Substitutions in a minibinder against pyrroline-5-carboxylate reductase

The binder covered a surface formed by the target's N-terminal strand, the helix and loops that follow it, and a neighbouring hydrophobic patch bordered by arginines. The target was pyrroline-5-carboxylate reductase from Actinomycetes, and the binder was a 66-residue miniprotein. None of the candidates was made or assayed; all structures and binding effects are predictions.

Target sequence: MVILAVRRQDWHDALAGVRVGEDRIVINVMAGVGNDDLRRTLGTNAALVRAIPLPTIRERRSVTVVHPSHPEVNSFFARMGGALPVADEAAFNVLSALTGTLTTHYTYLATLASWAADHGIAPDDADRYVRGLFQGVGRSLGDETRSLGRLAADHETPKGNNERIRTTWFDPANVDALTKALDDLLADLA

Starting binder sequence: GKPELVVPVFKSLKTGKRITLYFQADLEKQVKNLIDMFEAISDDETEITPGKKATDEEISDIIRQN

Modelled complex:
């Protein structure tokens, strides 16, 4: 099994003259590099599988998106938290775009902690409290018997604080801004 | 210039299967999670050849062996 991790702008030059045995499996983790272009550059008949390994894969707690499905690759990532085979490059690129939201989420948490500190909470206490809140959210996501929408609704009361923040901040204009950012990223990945 | 590659190899002594990771030398921080994952799933029946910067000829030799 051979894993290729090279920058999108450099991958042609980096892989020039690289030859892979026909009995090998190539795992392509390069964003924006499709398997058709990779096959032409490598000049190989080896199996090529795209994958999106997340940072939490080192803890064996994340599902790895793969395309196409391959029995040995599926079994390999099943040991690491699971494999999620997708039908085509379009589906792969949609899930690839979602990985671009990770740093936005960390920045959101940092913004909450800074807001609390600006209102007189000690910075270390604000940091600890925000981390605790969202670790609790992370544990609740483990309940796969409830949809994400149900989890949100279960934490709201009518006219409560959670409903107020959701409806005043995550309004239709904010949702549209997020959707446009994802659509623009998806167009760039294609 | 041509990007420099680092090529660690993880070999199972039990099955003889190899995992070869080809990454740009200046991306080591970005691929650290993959390196750490392969090291964490390695056991005392896994031979680890640490990656080092390689010439085009050395890369071609590693590829022919893998």
């Amino acid at each position: 099994m051979v894993i290729l991790a090279v920058r999108r702008q450099d991958w042609h030059d980096a892989l020039a003259g690289v030859r892979v045995g026909e009995d090998r499996i190539v795992i392509n983790v390069m964003a924006g590099v499709g398997n058709d272009d990779l096959r032409r550059t490598l000049g190989t008949n080896a199996a090529l599988v795209r994958a999106i390994p997340l940072p939490t894969i080192r803890e064996r707690r994340s599902v790895t998106v793969v395309h196409p499905s391959h029995p040995e690759v599926n079994s390999f990532f099943a040991r690491m938290g699971g494999a999620l085979p997708v039908a085509d490059e379009a589906a792969f690129n949609v899930l690839s775009a979602l990985t671009g939201t990770l740093t936005t989420h960390y920045t959101y948490l940092a913004t909450l902690a800074s807001w609390a500190a600006d209102h007189g909470i000690a910075p270390d206490d604000a940091d600890r409290y925000v981390r605790g809140l969202f670790q609790g959210v992370g544990r609740s996501l483990g309940d796969e018997t409830r949809s994400l929408g149900r989890l949100a609704a279960d934490h709201e009361t009518p006219k409560g604080n959670n409903e107020r923040i959701r409806t005043t901040w995550f309004d239709p204009a904010n949702v549209d801004a997020l959707t446009k950012a994802l659509d623009d990223l998806l167009a760039d990945l294609a | 210039g041509k990007p420099e590659l680092v090529v660690p190899v993880f070999k199972s002594l039990k099955t003889g299967k190899r995992i070869t990771l080809y990454f740009q030398a200046d991306l080591e921080k970005q691929v650290k999670n993959l390196i750490d994952m392969f090291e964490a799933i390695s056991d005392d029946e896994t031979e680890i050849t640490p990656g080092k910067k390689a010439t085009d000829e050395e890369i071609s030799d590693i590829i022919r062996q893998n």

In the starting model, the binder's second strand paired with the target's, with binder Arg18, Thr20, Tyr22 and Gln24 forming backbone hydrogen bonds along target Met1, Ile3 and Ala5. The binder's first helix lay against target Pro53, Pro55, Ile57, Arg58, Phe76 and Met80. Its N-terminal loop rested near target Ala14, and its second helix reached target Val20. Each swap was made in the current lead, initially this design, and judged against it.

1. R64N scored above the starting design. Near the end of the binder's second helix, Arg64 had made no lasting contact, whereas Asn64 hydrogen-bonded to the backbone of target Arg19 and Gly21 and lay against Val20. Binder Asp56 and Ile59 also gained contacts, although binder Asn66 lost a hydrogen bond to target Arg24. A short, neutral amide probably suited this arginine-bearing loop better than a long, positive side chain. The candidate became the current lead.

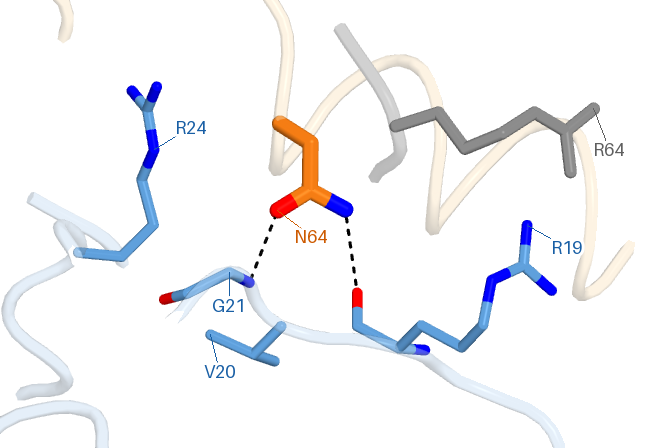
R64N is shown with the old side chain in gray, the new one in orange, and target Arg19, Val20, Gly21 and Arg24 in blue. Each close-up shows one of several predicted models, with close polar atoms joined by dashes; the text counts only contacts that most of the models share.

2. F23P was predicted to bind far more weakly than the current lead. Binder Phe23 had rested on target Ala5 from within the paired strand, and the proline variant could not be placed reliably. Proline lacks an amide hydrogen and restricts the backbone, so it may have distorted the strand as well as removing the aromatic packing.

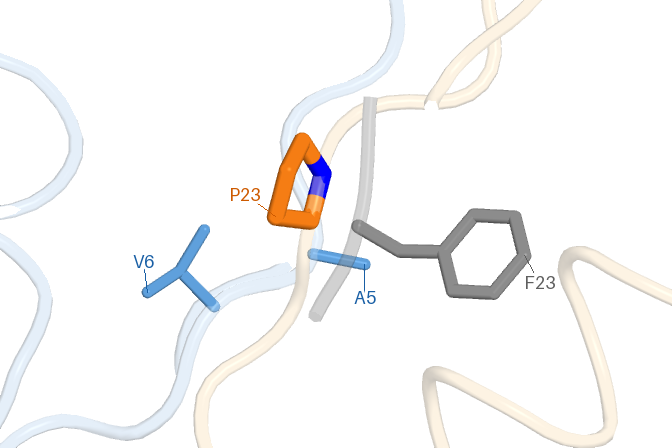
F23P is superimposed on the earlier design's pose beside target Ala5 and Val6.

3. With I41F, predicted affinity was essentially unchanged. Ile41, in the binder's first helix, had touched target Phe76 and Met80. Phe41 kept Met80 but met target Arg60 in place of Phe76, so the larger side chain appeared to trade one contact for another. The swap was not kept.

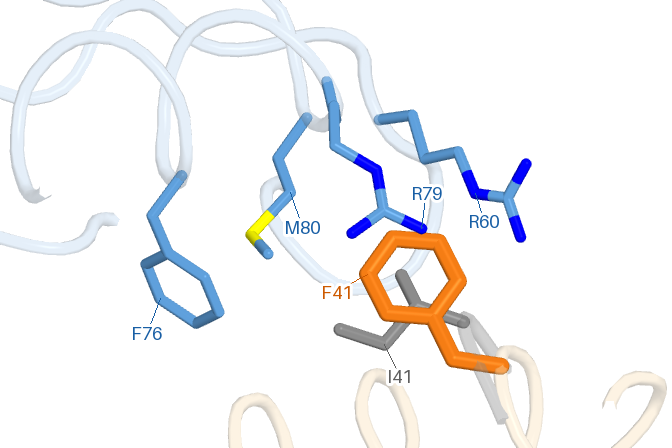
I41F is shown with target Arg60, Phe76, Arg79 and Met80.

4. P3F scored level with the current lead. In the binder's N-terminal loop, Pro3 had contacted target Ala14, and the phenyl ring extended to target Asp10 and Asp13 as well. Binder Lys2 and Leu5, however, lost their packing against Ala14, which may have offset the wider reach. Proline was retained.

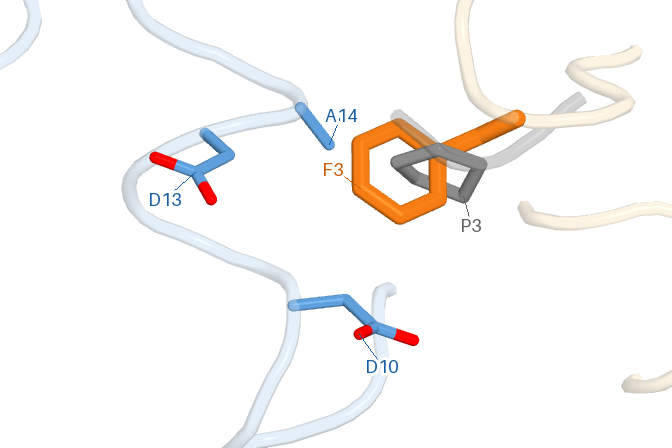
P3F is shown beside target Asp10, Asp13 and Ala14.

5. K2R left the modelled interaction about as strong as before. Like lysine, arginine in this binder loop lay against target Ala14, and it added hydrogen bonds to the backbone of target Ala14 and Ala16. Binder Leu5 and Asp56 lost contacts, and the new bonds may have gained little over bonds to water. The current lead kept its lysine.

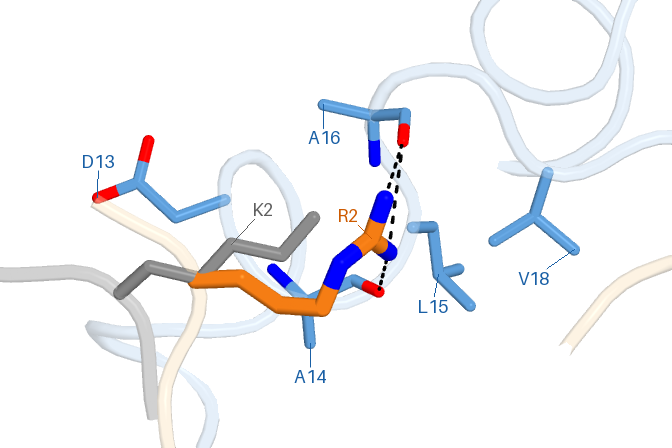
K2R appears with target Asp13, Ala14, Leu15, Ala16 and Val18.

6. M37F made no appreciable difference to predicted affinity. Met37, in the binder's first helix, had sat against target Ile57, Phe76 and Met80, while Phe37 contacted Ile57, Arg58 and Met80. The patch seemed to accept either a flexible or an aromatic hydrophobic group, and methionine stayed.

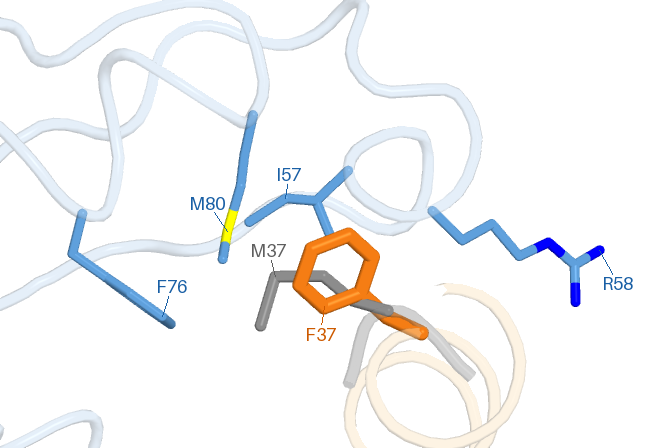
M37F is shown among target Ile57, Arg58, Phe76 and Met80.

7. With Q24F, predicted affinity decreased sharply. At the end of the binder's paired strand, Gln24 had fitted against target Val6, Arg7 and Asp10, hydrogen-bonding to Asp10 and to the backbone of Arg7. The variant yielded no dependable complex. A phenyl ring can form neither bond, and its bulk probably fitted poorly in this polar site.

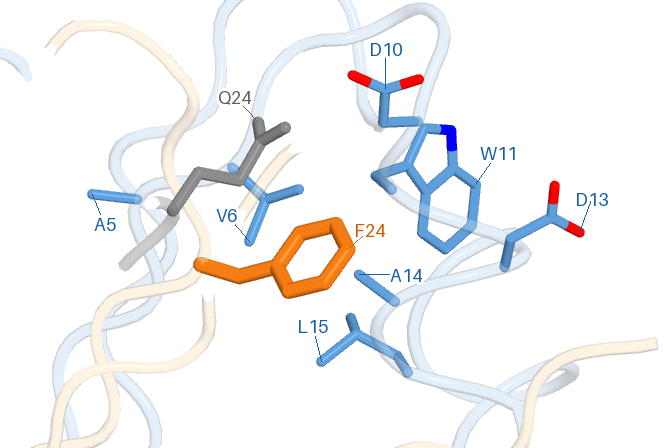
Q24F is overlaid on the earlier design's pose, with target residues including Ala5, Val6, Asp10 and Trp11.

8. I19W was predicted to bind about as tightly as the current lead. Ile19, in the binder's paired strand, had leaned on target Phe76, whereas tryptophan only grazed target Met1 and Phe76. The unchanged outcome suggested that close packing here contributed little, and the swap was set aside.

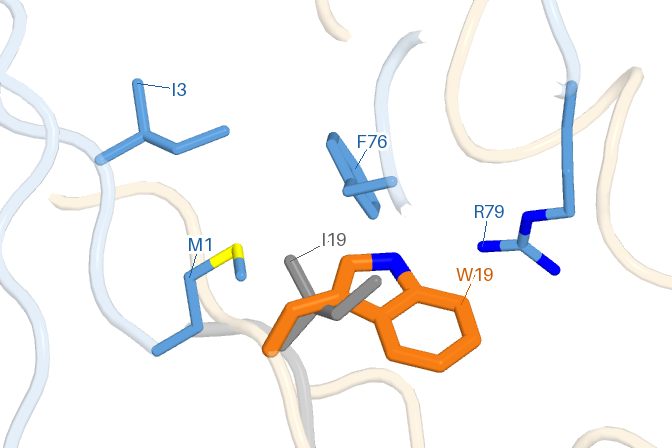
I19W is shown with target Met1, Ile3, Phe76 and Arg79.

9. V31L scored much the same as the current lead. From the binder's first helix, Val31 had scarcely reached target Ala5, and the longer leucine closed the gap. Binder Leu34 lost contact with target Pro53, however, and binder Met37 exchanged target Phe76 for Arg58. Packing was apparently just redistributed, and valine remained.

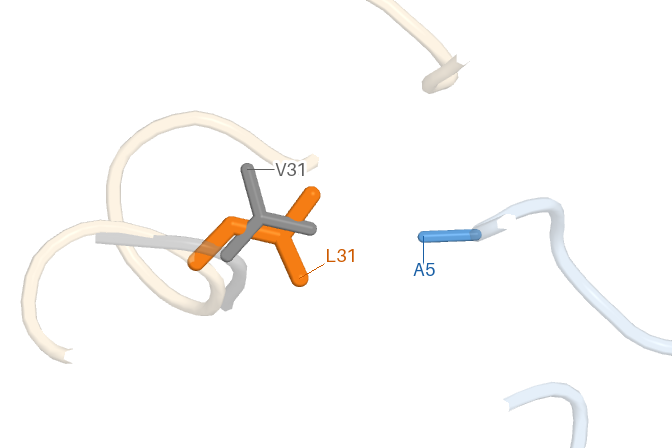
V31L appears next to target Ala5.

10. After N33I, predicted affinity held steady. Both side chains lay against target Pro55 from the binder's first helix, so the more hydrophobic one found no new partner. Elsewhere, binder Ile19 and Gln24 gained contacts with the target strand, while binder Leu34 parted from target Pro53. The swap was not carried forward.

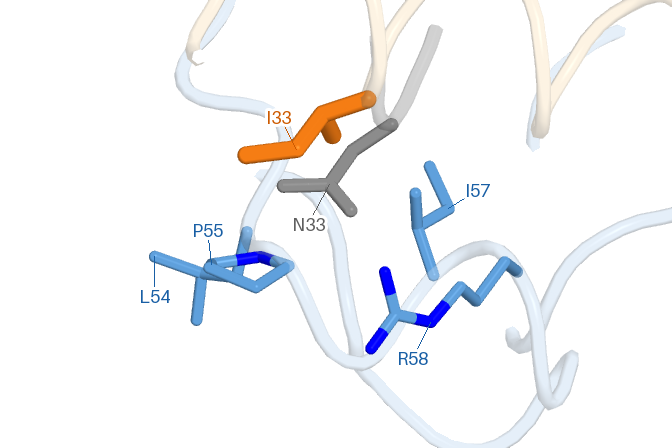
N33I is shown with target Leu54, Pro55, Ile57 and Arg58.

11. D56P was predicted to bind more tightly than the current lead. Near the start of the binder's second helix, aspartate and proline both rested on target Gly17, and binder Lys2, Pro3 and Tyr22 each lost some packing. The contacts therefore did not explain the gain. Removing a charge beside the target backbone may have lowered the cost of displacing water. This candidate, R64N + D56P, became the current lead.

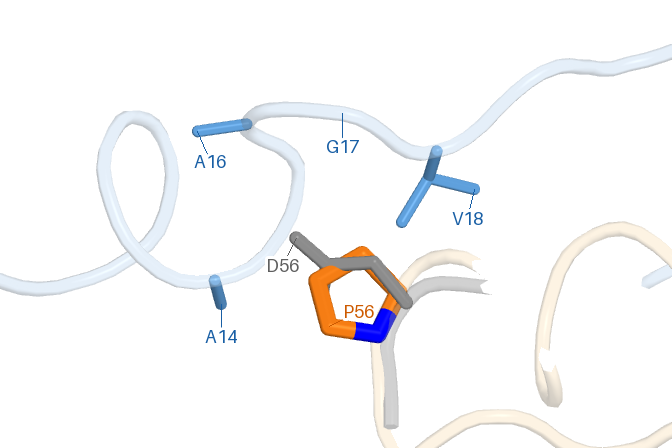
D56P is shown beside target Ala14, Ala16, Gly17 and Val18.

12. S60E made the modelled interaction much weaker. Ser60, in the binder's second helix, had nestled against target Arg19 and hydrogen-bonded to its backbone. No trustworthy binding arrangement emerged with glutamate. Although its charge might seem to complement arginine, glutamate is longer and cannot donate a hydrogen bond as serine does, so it probably prevented the helix from approaching closely.

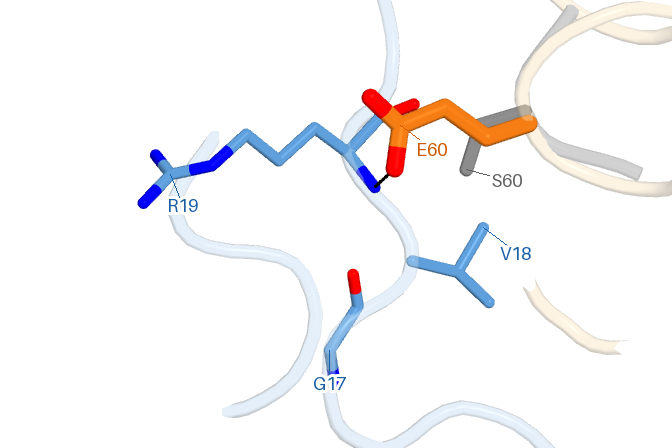
S60E appears with target Gly17, Val18 and Arg19.

13. L5F scored on a par with the current lead. Leu5, in the binder's N-terminal loop, had touched target Ala14. Phenylalanine reached target Val6 too, and binder Tyr22 gained packing against both. As at binder position 3, a ring enlarged the contact without a predicted benefit, and it was not adopted.

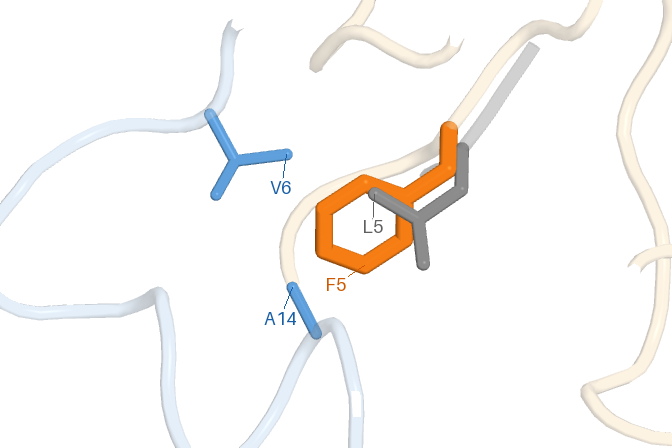
L5F is shown with target Val6 and Ala14.

14. D61Q had little effect on predicted affinity. Asp61, in the binder's second helix, had only brushed target Arg19, and glutamine made no persistent contact. Unlike its neighbour Ser60, this position seemed too peripheral for the swap to matter. Aspartate was kept.

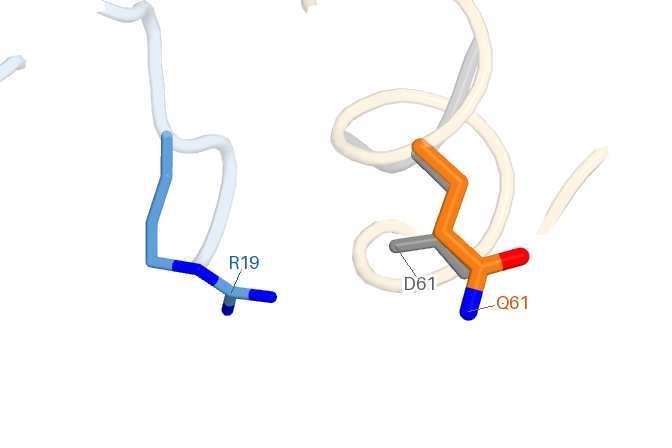
D61Q is shown near target Arg19.

15. With P56A, the modelled interaction was about equally strong. Alanine lay against target Gly17 just as binder Pro56 had. The earlier gain at this position thus probably came from replacing aspartate with a small nonpolar residue, with no particular need for the proline ring. Proline stayed in the current lead.

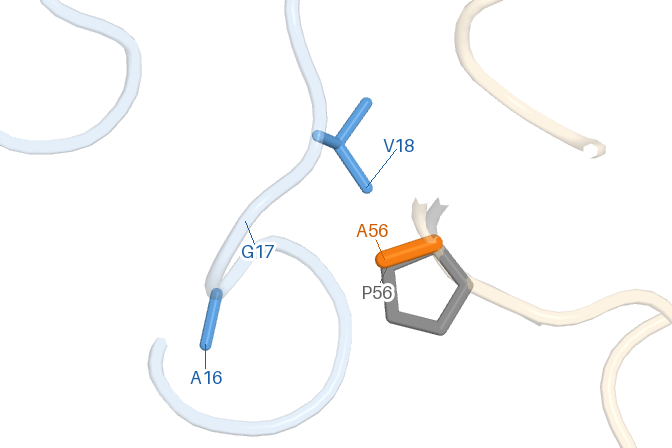
P56A appears beside target Ala16, Gly17 and Val18.

16. I41V scored about even with the current lead. Valine preserved the packing of binder Ile41 against target Arg60 and Met80, and its backbone hydrogen-bonded to target Arg79, but the salt bridge from binder Asp36 to target Arg58 was lost. Together with I41F, this suggested tolerance for hydrophobic residues of varied size. Isoleucine was retained.

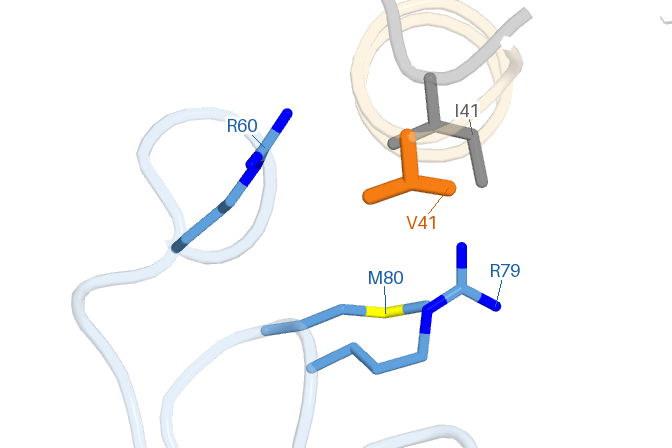
I41V is shown with target Arg60, Arg79 and Met80.

17. With Y22V, predicted affinity increased greatly. Binder Tyr22 had contacted target Leu4 and Leu15 and hydrogen-bonded to the backbone of Ala14. Valine kept only the Leu4 packing and the backbone pairing with target Ile3 and Ala5. Elsewhere, binder Pro3 regained target Ala14 and the backbone of binder Ile63 bonded to target Arg24, while binder Asn64 lost its packing against target Val20. These contacts alone did not account for so large a gain. Valine's preference for strands may have steadied the pairing, or its smaller size may have relieved crowding. The swap was kept.

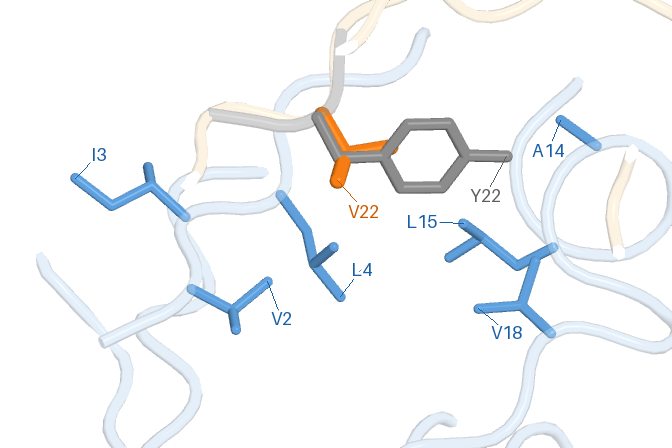
Y22V is shown among target Val2, Ile3, Leu4, Ala14, Leu15 and Val18.

The best design overall was R64N + D56P + Y22V, which scored far above the start and had a confidently predicted interface.

Final binder sequence: GKPELVVPVFKSLKTGKRITLVFQADLEKQVKNLIDMFEAISDDETEITPGKKATPEEISDIINQN

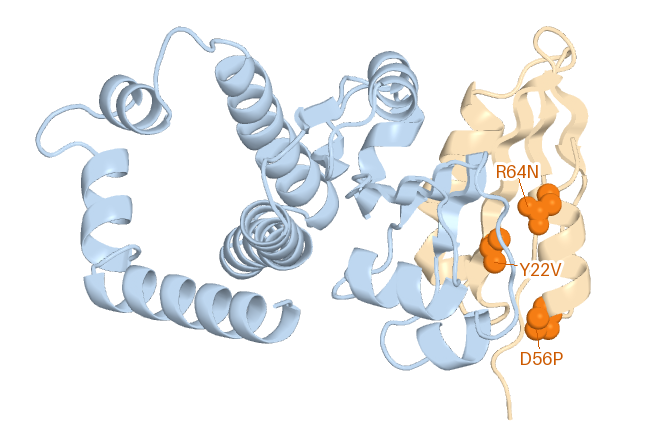
The whole final complex is shown with the target in pale blue, the binder in pale orange, and the side chains from R64N + D56P + Y22V as orange spheres.

For this target, the predictions favored a binder built around a regular strand paired with target Met1, Ile3 and Ala5. Within that strand, they preferred compact valine to tyrosine at binder position 22, against target Leu4, and phenylalanine to proline at 23. At 24 they favored glutamine, whose amide bonded to target Arg7 and Asp10. Along the target loop from Gly17 to Arg24, they favored short side chains on the binder's second helix: nonpolar proline or alanine at 56, and serine at 60 and asparagine at 64 to hydrogen-bond with the target backbone.

The binder's first helix covered the patch around target Ile57, Phe76 and Met80, where binder positions 37 and 41 accepted each hydrophobic residue tried. Binder Asp26, Asp36 and Glu57 formed salt bridges with target Arg7, Arg58 and Arg19, respectively, although none of the three was varied. Larger side chains at binder positions 3, 5, 19 and 31 brought no predicted advantage. The changes to avoid, by these predictions, were proline within the paired strand, an aromatic ring at the polar position 24, and a long acidic side chain at position 60.